# A minibinder at a strand edge of a Bacteroidota thioesterase

The exposed edge of a β-strand offers backbone hydrogen bonds to any strand that can align with it, but those bonds mostly replace ones made with water. A binder must also find side chains that suit the mixture of polar and nonpolar groups nearby. That is the problem posed by this site on a thioesterase from Bacteroidota. All structures and binding outcomes described here are computed, not measured.

Target sequence: MSRIKLSIPDHFDYLTQMKLRIYDMNYGSHMGNDSVLSIVHEARVRFLASINAEEKNFYGLLLLMADSAIVYKKEAFYGDLLEIKISVSEIYSHGFELFYLISNVSHNLEIARIKTGMVCCDPITRKINRLPKKFAQKFR

Starting 63-residue binder: GLSPFTAVEDENGEVTVTVAGKEYKFSGTDEEKQARLREIYRDYLREYFPGAEPYIEELERRQ

Co-folded model of the target and the binder:
């Protein structure tokens, strides 16, 4: 994690929508940290599928979430329709960052900003591996 | 995989970091919080990601 302040990128590469479920609520009847990461994880899986990739088979490598950062703006509640926009916001030699913007569609409100640091690992050696060129070229 | 490094900033500006079953809480200026984050994250990457030194170097150069 290189920083906690999360600036919204100029453009997004993927968009998906999800209704906030009762399982996403915490004791205060609002979205909690575990729920945010679960929502973000689902959105990430959808994004990867849209480019014919999976976390366990990312161009033949393992794609791992090394870190995450969450900045809350507004609360979200059961039944809210959320929009999750994803940007490949930074590309590094051995990984990349995904930026997630969560908004409430019905109220046009920003709910949260999330960044996940993704790293590639060789499934045999278990070491951090260079990012596949095909991916880097697609999102340069 | 185990628990990843996770950082959360609340509405009062307090940062909570959870990593490897440990929790760190801190506040301060943005600069102070970023310095603390970099320190904890570097140690985490060195411990849990073999071969991470070139990646750590790149991350710190870009800051």
């Amino acid at each position: 994690m290189s920083r906690i302040k999360l600036s919204i990128p100029d453009h997004f590469d993927y968009l998906t929508q999800m209704k906030l479920r009762i399982y996403d609520m915490n004791y205060g009847s609002h979205m909690g940290n575990d729920s945010v990461l679960s929502i973000v994880h689902e959105a990430r899986v959808r994004f990867l599928a849209s480019i014919n990739a999976e976390e366990k088979n990312f161009y033949g490598l393992l794609l791992l979430m090394a870190d995450s950062a969450i900045v809350y703006k507004k609360e979200a509640f059961y039944g809210d329709l959320l929009e999750i926009k994803i940007s490949v916001s930074e590309i590094y030699s051995h990984g990349f960052e995904l930026f997630y913007l969560i908004s409430n569609v019905s109220h046009n409100l920003e709910i949260a900003r999330i960044k996940t640091g993704m790293v590639c690992c060789d499934p045999i050696t278990r070491k951090i591996n260079r990012l596949p060129k095909k991916f880097a070229q697609k999102f340069r | 995989g185990l628990s990843p490094f996770t950082a959360v900033e609340d509405e009062n500006g307090e940062v909570t970091v959870t990593v490897a079953g440990k929790e760190y809480k801190f506040s301060g200026t943005d600069e102070e919080k970023q310095a603390r984050l970099r320190e904890i994250y570097r140690d985490y990457l060195r411990e849990y990601f073999p071969g991470a030194e070139p990646y750590i170097e790149e991350l710190e150069r870009r800051q």

The binder's first strand pairs with target A66, S68 and I70. Its first helix lies beside target D67 and the target's N-terminus, while a loop and second helix cover target Y92, V119 and I128. Each round makes two changes to the parent, the best binder so far, and the variant replaces it only if predicted to be better.

## The strand edge and its flanking helices

In round 1, the binder carrying T6Y and Y41T is predicted to match the parent. On the strand, binder Y6 trades a hydrogen bond to target S68 for packing against target L37. On the first helix, the short T41 loses the tyrosine's hydrogen bond to target D67 and its contact with target M1. Backbone pairing also loosens at binder F5. New nonpolar contact may offset these losses.

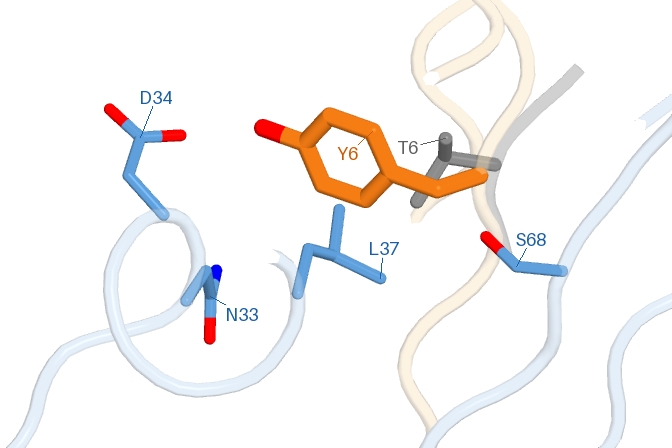
T6Y near target N33, L37 and S68, with the old side chain gray, the new one orange and target residues blue. Here and below, any dashes link polar atoms that lie close in one sampled model; the text goes by what most predictions agree on, which may be fewer bonds.

Round 2 combines Y44A and L45P, and its predicted standing is far below the parent's. In the first helix, binder Y44 normally rests on target A66 and hydrogen-bonds to its backbone, while L45 only grazes it. The variant has no reliable modelled placement. Alanine removes the ring and proline tends to break helices, so either could be responsible.

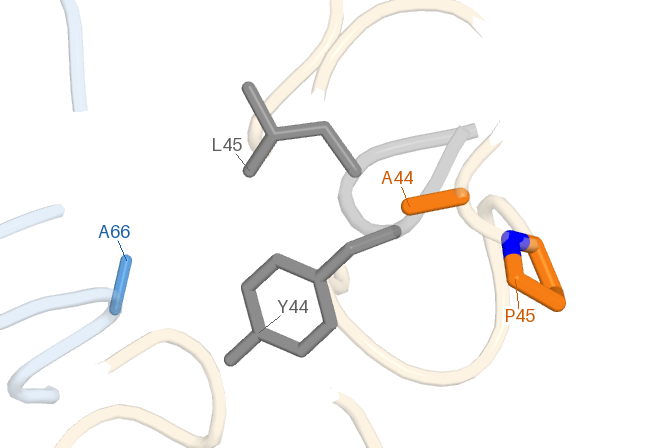
Y44A and L45P, laid onto the parent's pose beside target A66.

After D30L and Y55W in round 3, the modelled binder holds the target more loosely than the parent does. Leucine at position 30 forfeits a salt bridge to target K5 and makes little contact in return. On the second helix, binder W55 keeps the tyrosine's contacts with target Y92, H94 and V119 and adds G95. The lost charge pair is a plausible cause, although the larger ring may also cost something.

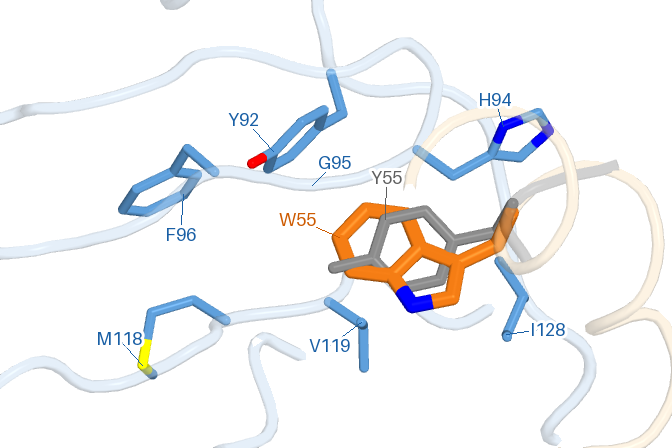
Y55W among target Y92, H94, G95 and V119.

One would expect the round 4 variant, Y41F with L59M, to bind more weakly than the parent. Binder F41 still packs against target M1 and D67 and reaches A66, but has no hydroxyl to offer the D67 carboxylate. Binder Y44 loses its hydrogen bond too, while M59 meets target Y92 as leucine did. Covering a carboxylate without a polar partner may be unfavorable.

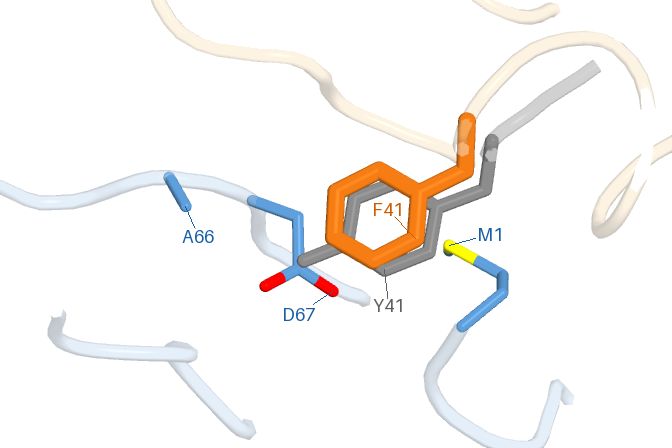
Y41F beside target M1, A66 and D67.

With F5Q and F49R in round 5, the binder is expected to bind far less tightly. In the parent, F5 lies over target D67 within the paired strand, and the loop residue F49 covers target A66, V119 and I128. No dependable pose emerges for the variant. A charged arginine seems poorly suited to that nonpolar patch, though the glutamine may share the blame.

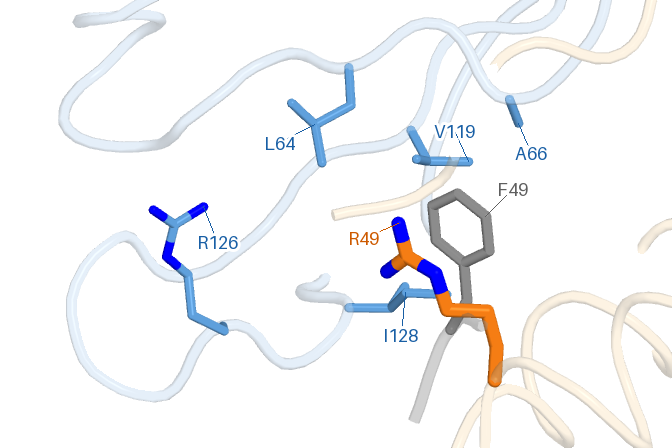
F49R near target L64, A66, V119 and I128.

## The paired strand and the second helix

The round 6 variant, F5M with T6I, is predicted to bind more strongly and becomes the parent. Binder M5 preserves the backbone bonds to target A66 and S68, and its flexible side chain reaches target M1 as well as D67. Binder I6, branched and well suited to a strand, gives up the bond to target S68 and packs on target L37. Binder P4 and Y41 gain contact with target A66, although Y44 loses its hydrogen bond there. Added nonpolar packing appears to outweigh the polar losses.

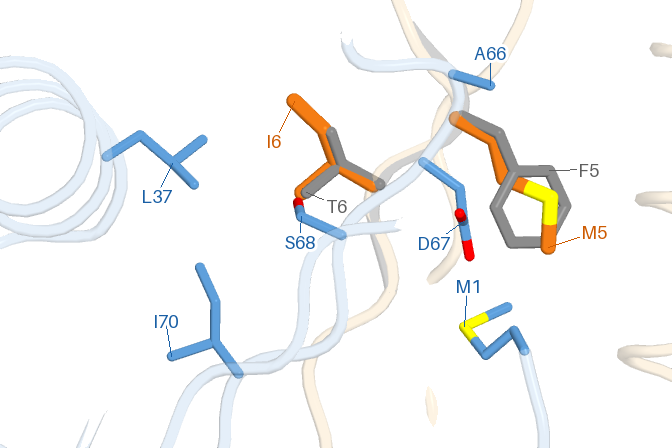
F5M and T6I near target M1, L37, D67 and S68.

In round 7, the binder carrying E58I and L59I is predicted to fall far short of the parent. Both of the original second-helix residues lean on target Y92, and binder E58 also hydrogen-bonds to the side chain and backbone of target S93. The variant cannot be placed with confidence. Isoleucine cannot supply those bonds, and two adjacent β-branched residues may also strain the helix.

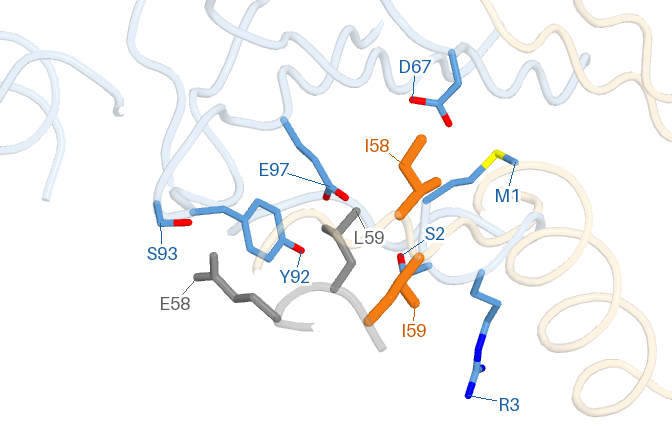
E58I and L59I, laid onto the parent's pose near target Y92 and S93.

Round 8 pairs V8Y with Y55W and is computed to stand far below the parent. Binder Y8 retains valine's contact with target I70 but loses Y72. Binder W55 leaves target Y92 and touches A66, while binder Y44 loses its own contact with A66. Tryptophan at 55 has now appeared in two poorer variants, which suggests an awkward fit without isolating it.

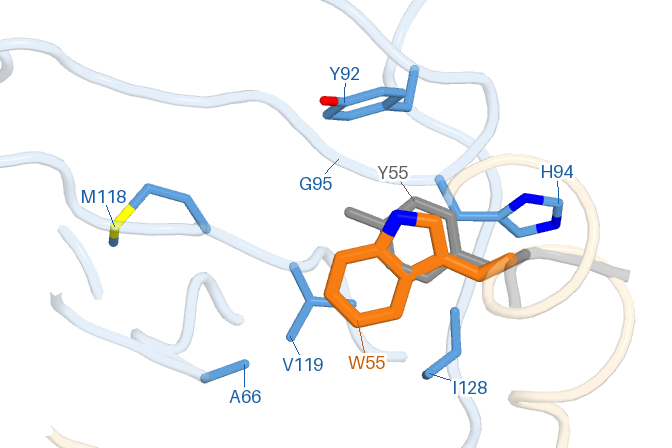
Y55W among target A66, Y92, H94 and V119.

After A7W and V8T in round 9, the binder is predicted to hold the target more tightly, and both changes pass into the parent. Binder W7 keeps the backbone bonds to target S68 and I70 and lays its indole against target I4 and A69, nonpolar surface that alanine left unused. Binder T8 only brushes target I70 and Y72, where valine packed. The contacts point to tryptophan as the source of the gain, although it is not tested alone.

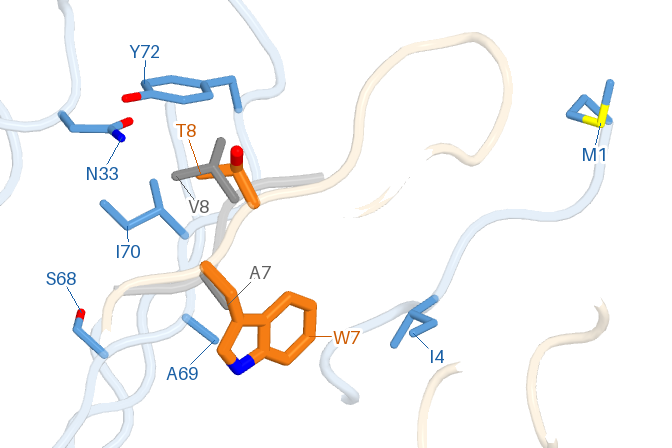
A7W and V8T near target I4, A69, I70 and Y72.

## The helices and the end of the strand

One would expect the round 10 variant, L37S with Y55F, to bind more weakly than the parent. Binder F55 keeps all of the tyrosine's partners, target Y92, H94, V119 and I128. Binder position 37 scarcely reaches the target with either side chain, and binder Y44 slips off target A66. The contacts explain little here, though serine may support the first helix less well than leucine.

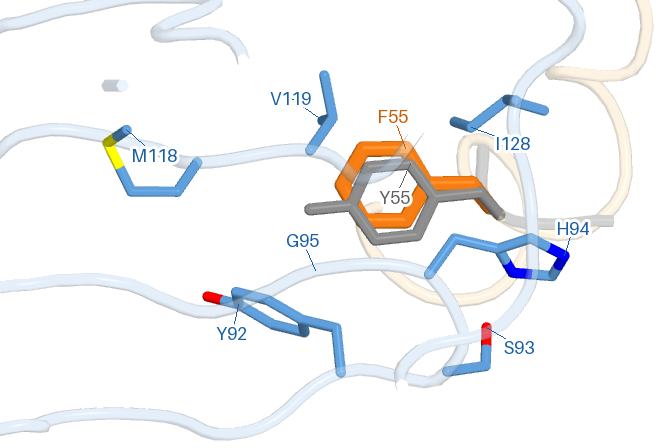
Y55F among target Y92, H94, V119 and I128.

With W7L and E9G in round 11, the binder is expected to bind much less tightly. Binder L7 still touches target A69 but loses target I4 and the backbone bond to I70. Binder G9 also gives up most of its contact with target I4. The pair thus uncovers that isoleucine and shortens the strand pairing, which the flexibility of glycine may weaken further.

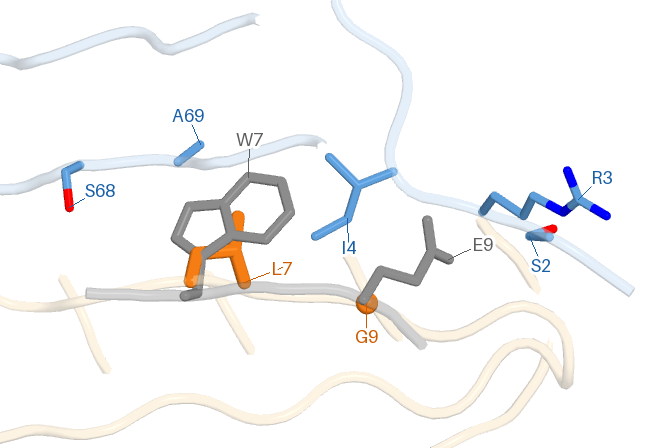
W7L and E9G near target I4, S68 and A69.

The round 12 variant, D10E with E11Y, is predicted to bind less strongly than the parent. These positions end the binder's strand and begin the following loop, and neither has a lasting target contact before or after. The interface gives no explanation, although an effect on the binder's own turn is possible.

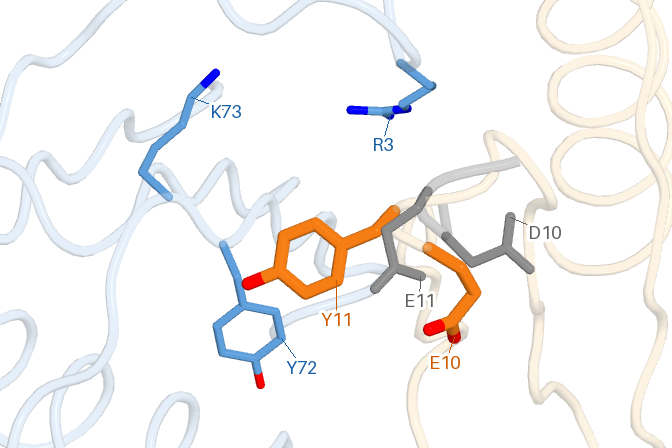
D10E and E11Y near target R3, Y72 and K73.

In round 13, the binder carrying I6T and Y55D is predicted to perform far worse than the parent, and its placement is uncertain. The first change undoes the isoleucine that packs on target L37, while the second puts a small charged group where a ring covered target V119 and I128. Because the starting binder accommodates T6, aspartate is the likelier disruption.

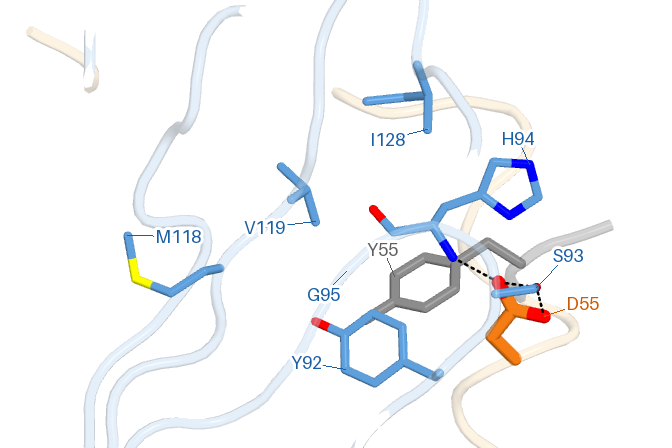
Y55D near target Y92, H94, V119 and I128.

Round 14 combines Y55T and E58F, with predicted binding far below the parent's and no trustworthy pose. Threonine is probably too short to span the surface from target Y92 to I128, and phenylalanine cannot replace the glutamate's hydrogen bonds to target S93. Both changes remove second-helix interactions, so their effects cannot be separated.

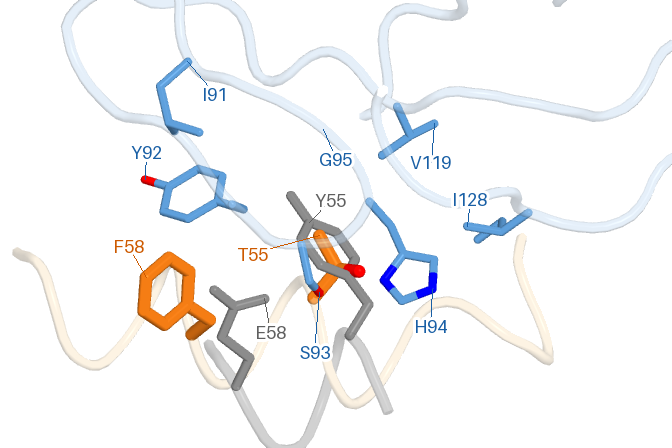
Y55T and E58F near target Y92, S93, H94 and V119.

## The surfaces around target I4 and V119

After E9W and F49L in round 15, the modelled binder holds on about as tightly as the parent, which is retained. Binder W9 extends its contact from target I4 to K5 and V71. Binder L49 stays on target V119, exchanging A66 and C121 for I128, and binder L2 picks up target L64 and A66. Leucine evidently can serve on this nonpolar patch, though gains elsewhere could mask a cost.

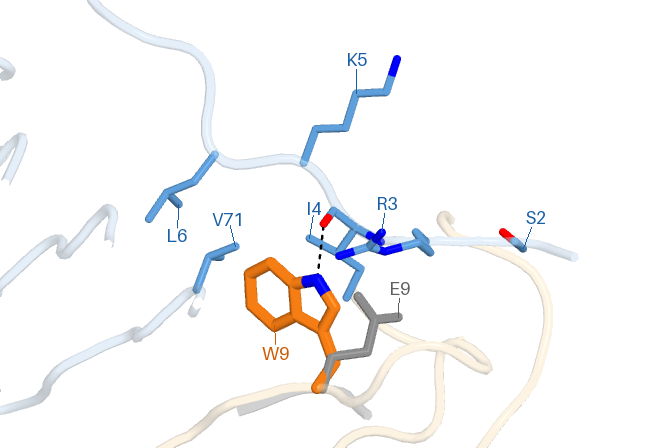
E9W near target I4, K5 and V71.

One would expect the round 16 variant, K33N with L37Q, to bind far more weakly than the parent. In the first helix, the long binder K33 packs on target I4 and binder L37 grazes it, but both replacements lie toward target S2 instead. Binder W7 also loses target I4. These polar amides may disturb the nonpolar cluster around that isoleucine.

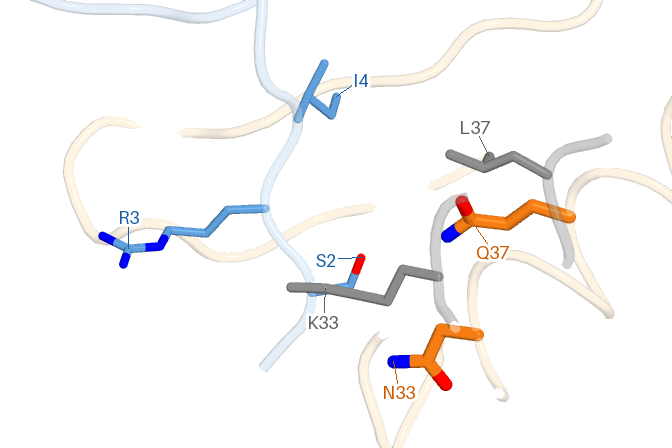
K33N and L37Q near target S2, R3 and I4.

With I6N and D30Y in round 17, the binder is expected to bind less tightly. Binder N6 restores a hydrogen bond to target S68 at the expense of packing on target L37. Binder Y30 gains contact with target I4, but binder Y41 loses its bond to target D67. As in round 6, nonpolar packing seems to be worth more at position 6 than a hydrogen bond.

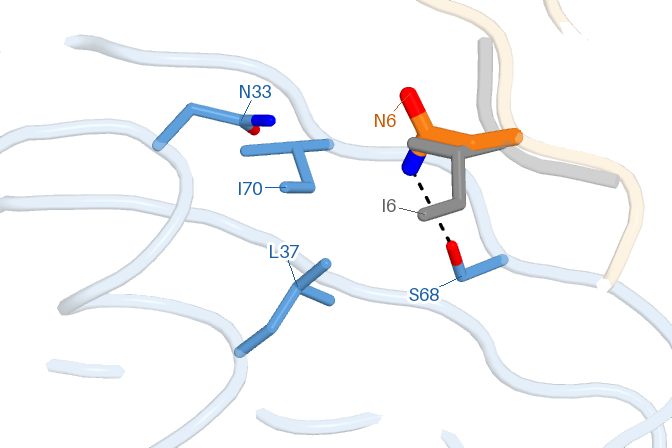
I6N near target N33, L37 and S68.

The round 18 variant, P4K with Y55Q, is computed to bind much less strongly and has no settled pose. Lysine replaces a rigid proline that sits on target M65 and A66 just before the strand, and glutamine removes the ring at 55. Either could matter, but every variant with a nonaromatic residue at 55 lacks a reliable placement.

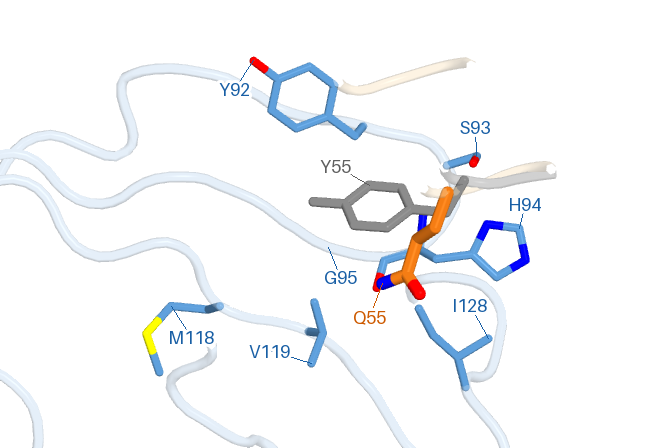
Y55Q, laid onto the parent's pose near target Y92, H94, V119 and I128.

## What the target wants

The best design comes from round 9 and carries F5M, T6I, A7W and V8T. It is predicted to bind far better than the starting binder, with a confidently modelled interface.

Final sequence: GLSPMIWTEDENGEVTVTVAGKEYKFSGTDEEKQARLREIYRDYLREYFPGAEPYIEELERRQ

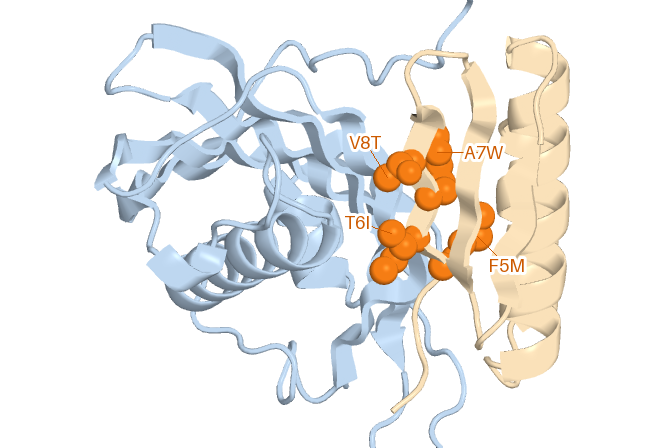
The final complex, with the target pale blue, the binder pale orange and side chains that differ from the start as orange spheres.

Because changes come in pairs, single-position preferences remain inferences. The predictions favor a strand paired with target A66, S68 and I70 through binder positions 5 and 7, with methionine at 5, isoleucine at 6 against target L37, and tryptophan at 7. Binder W7, E9, K33 and Q34 together cover target I4. Beside the strand, the predictions favor keeping binder P4, Y41 and Y44 around target A66 and D67, and a nonpolar residue at 49 over target V119. On the second helix, they favor tyrosine at 55 and glutamate at 58 for target S93, alongside the unvaried R62 salt bridge to target E90.

The predictions argue against charge at 49, nonaromatic polar residues at 55 and nonpolar replacements at 58. They also disfavor tryptophan at 55, polar residues at binder position 37, glycine in the strand and proline within the first helix.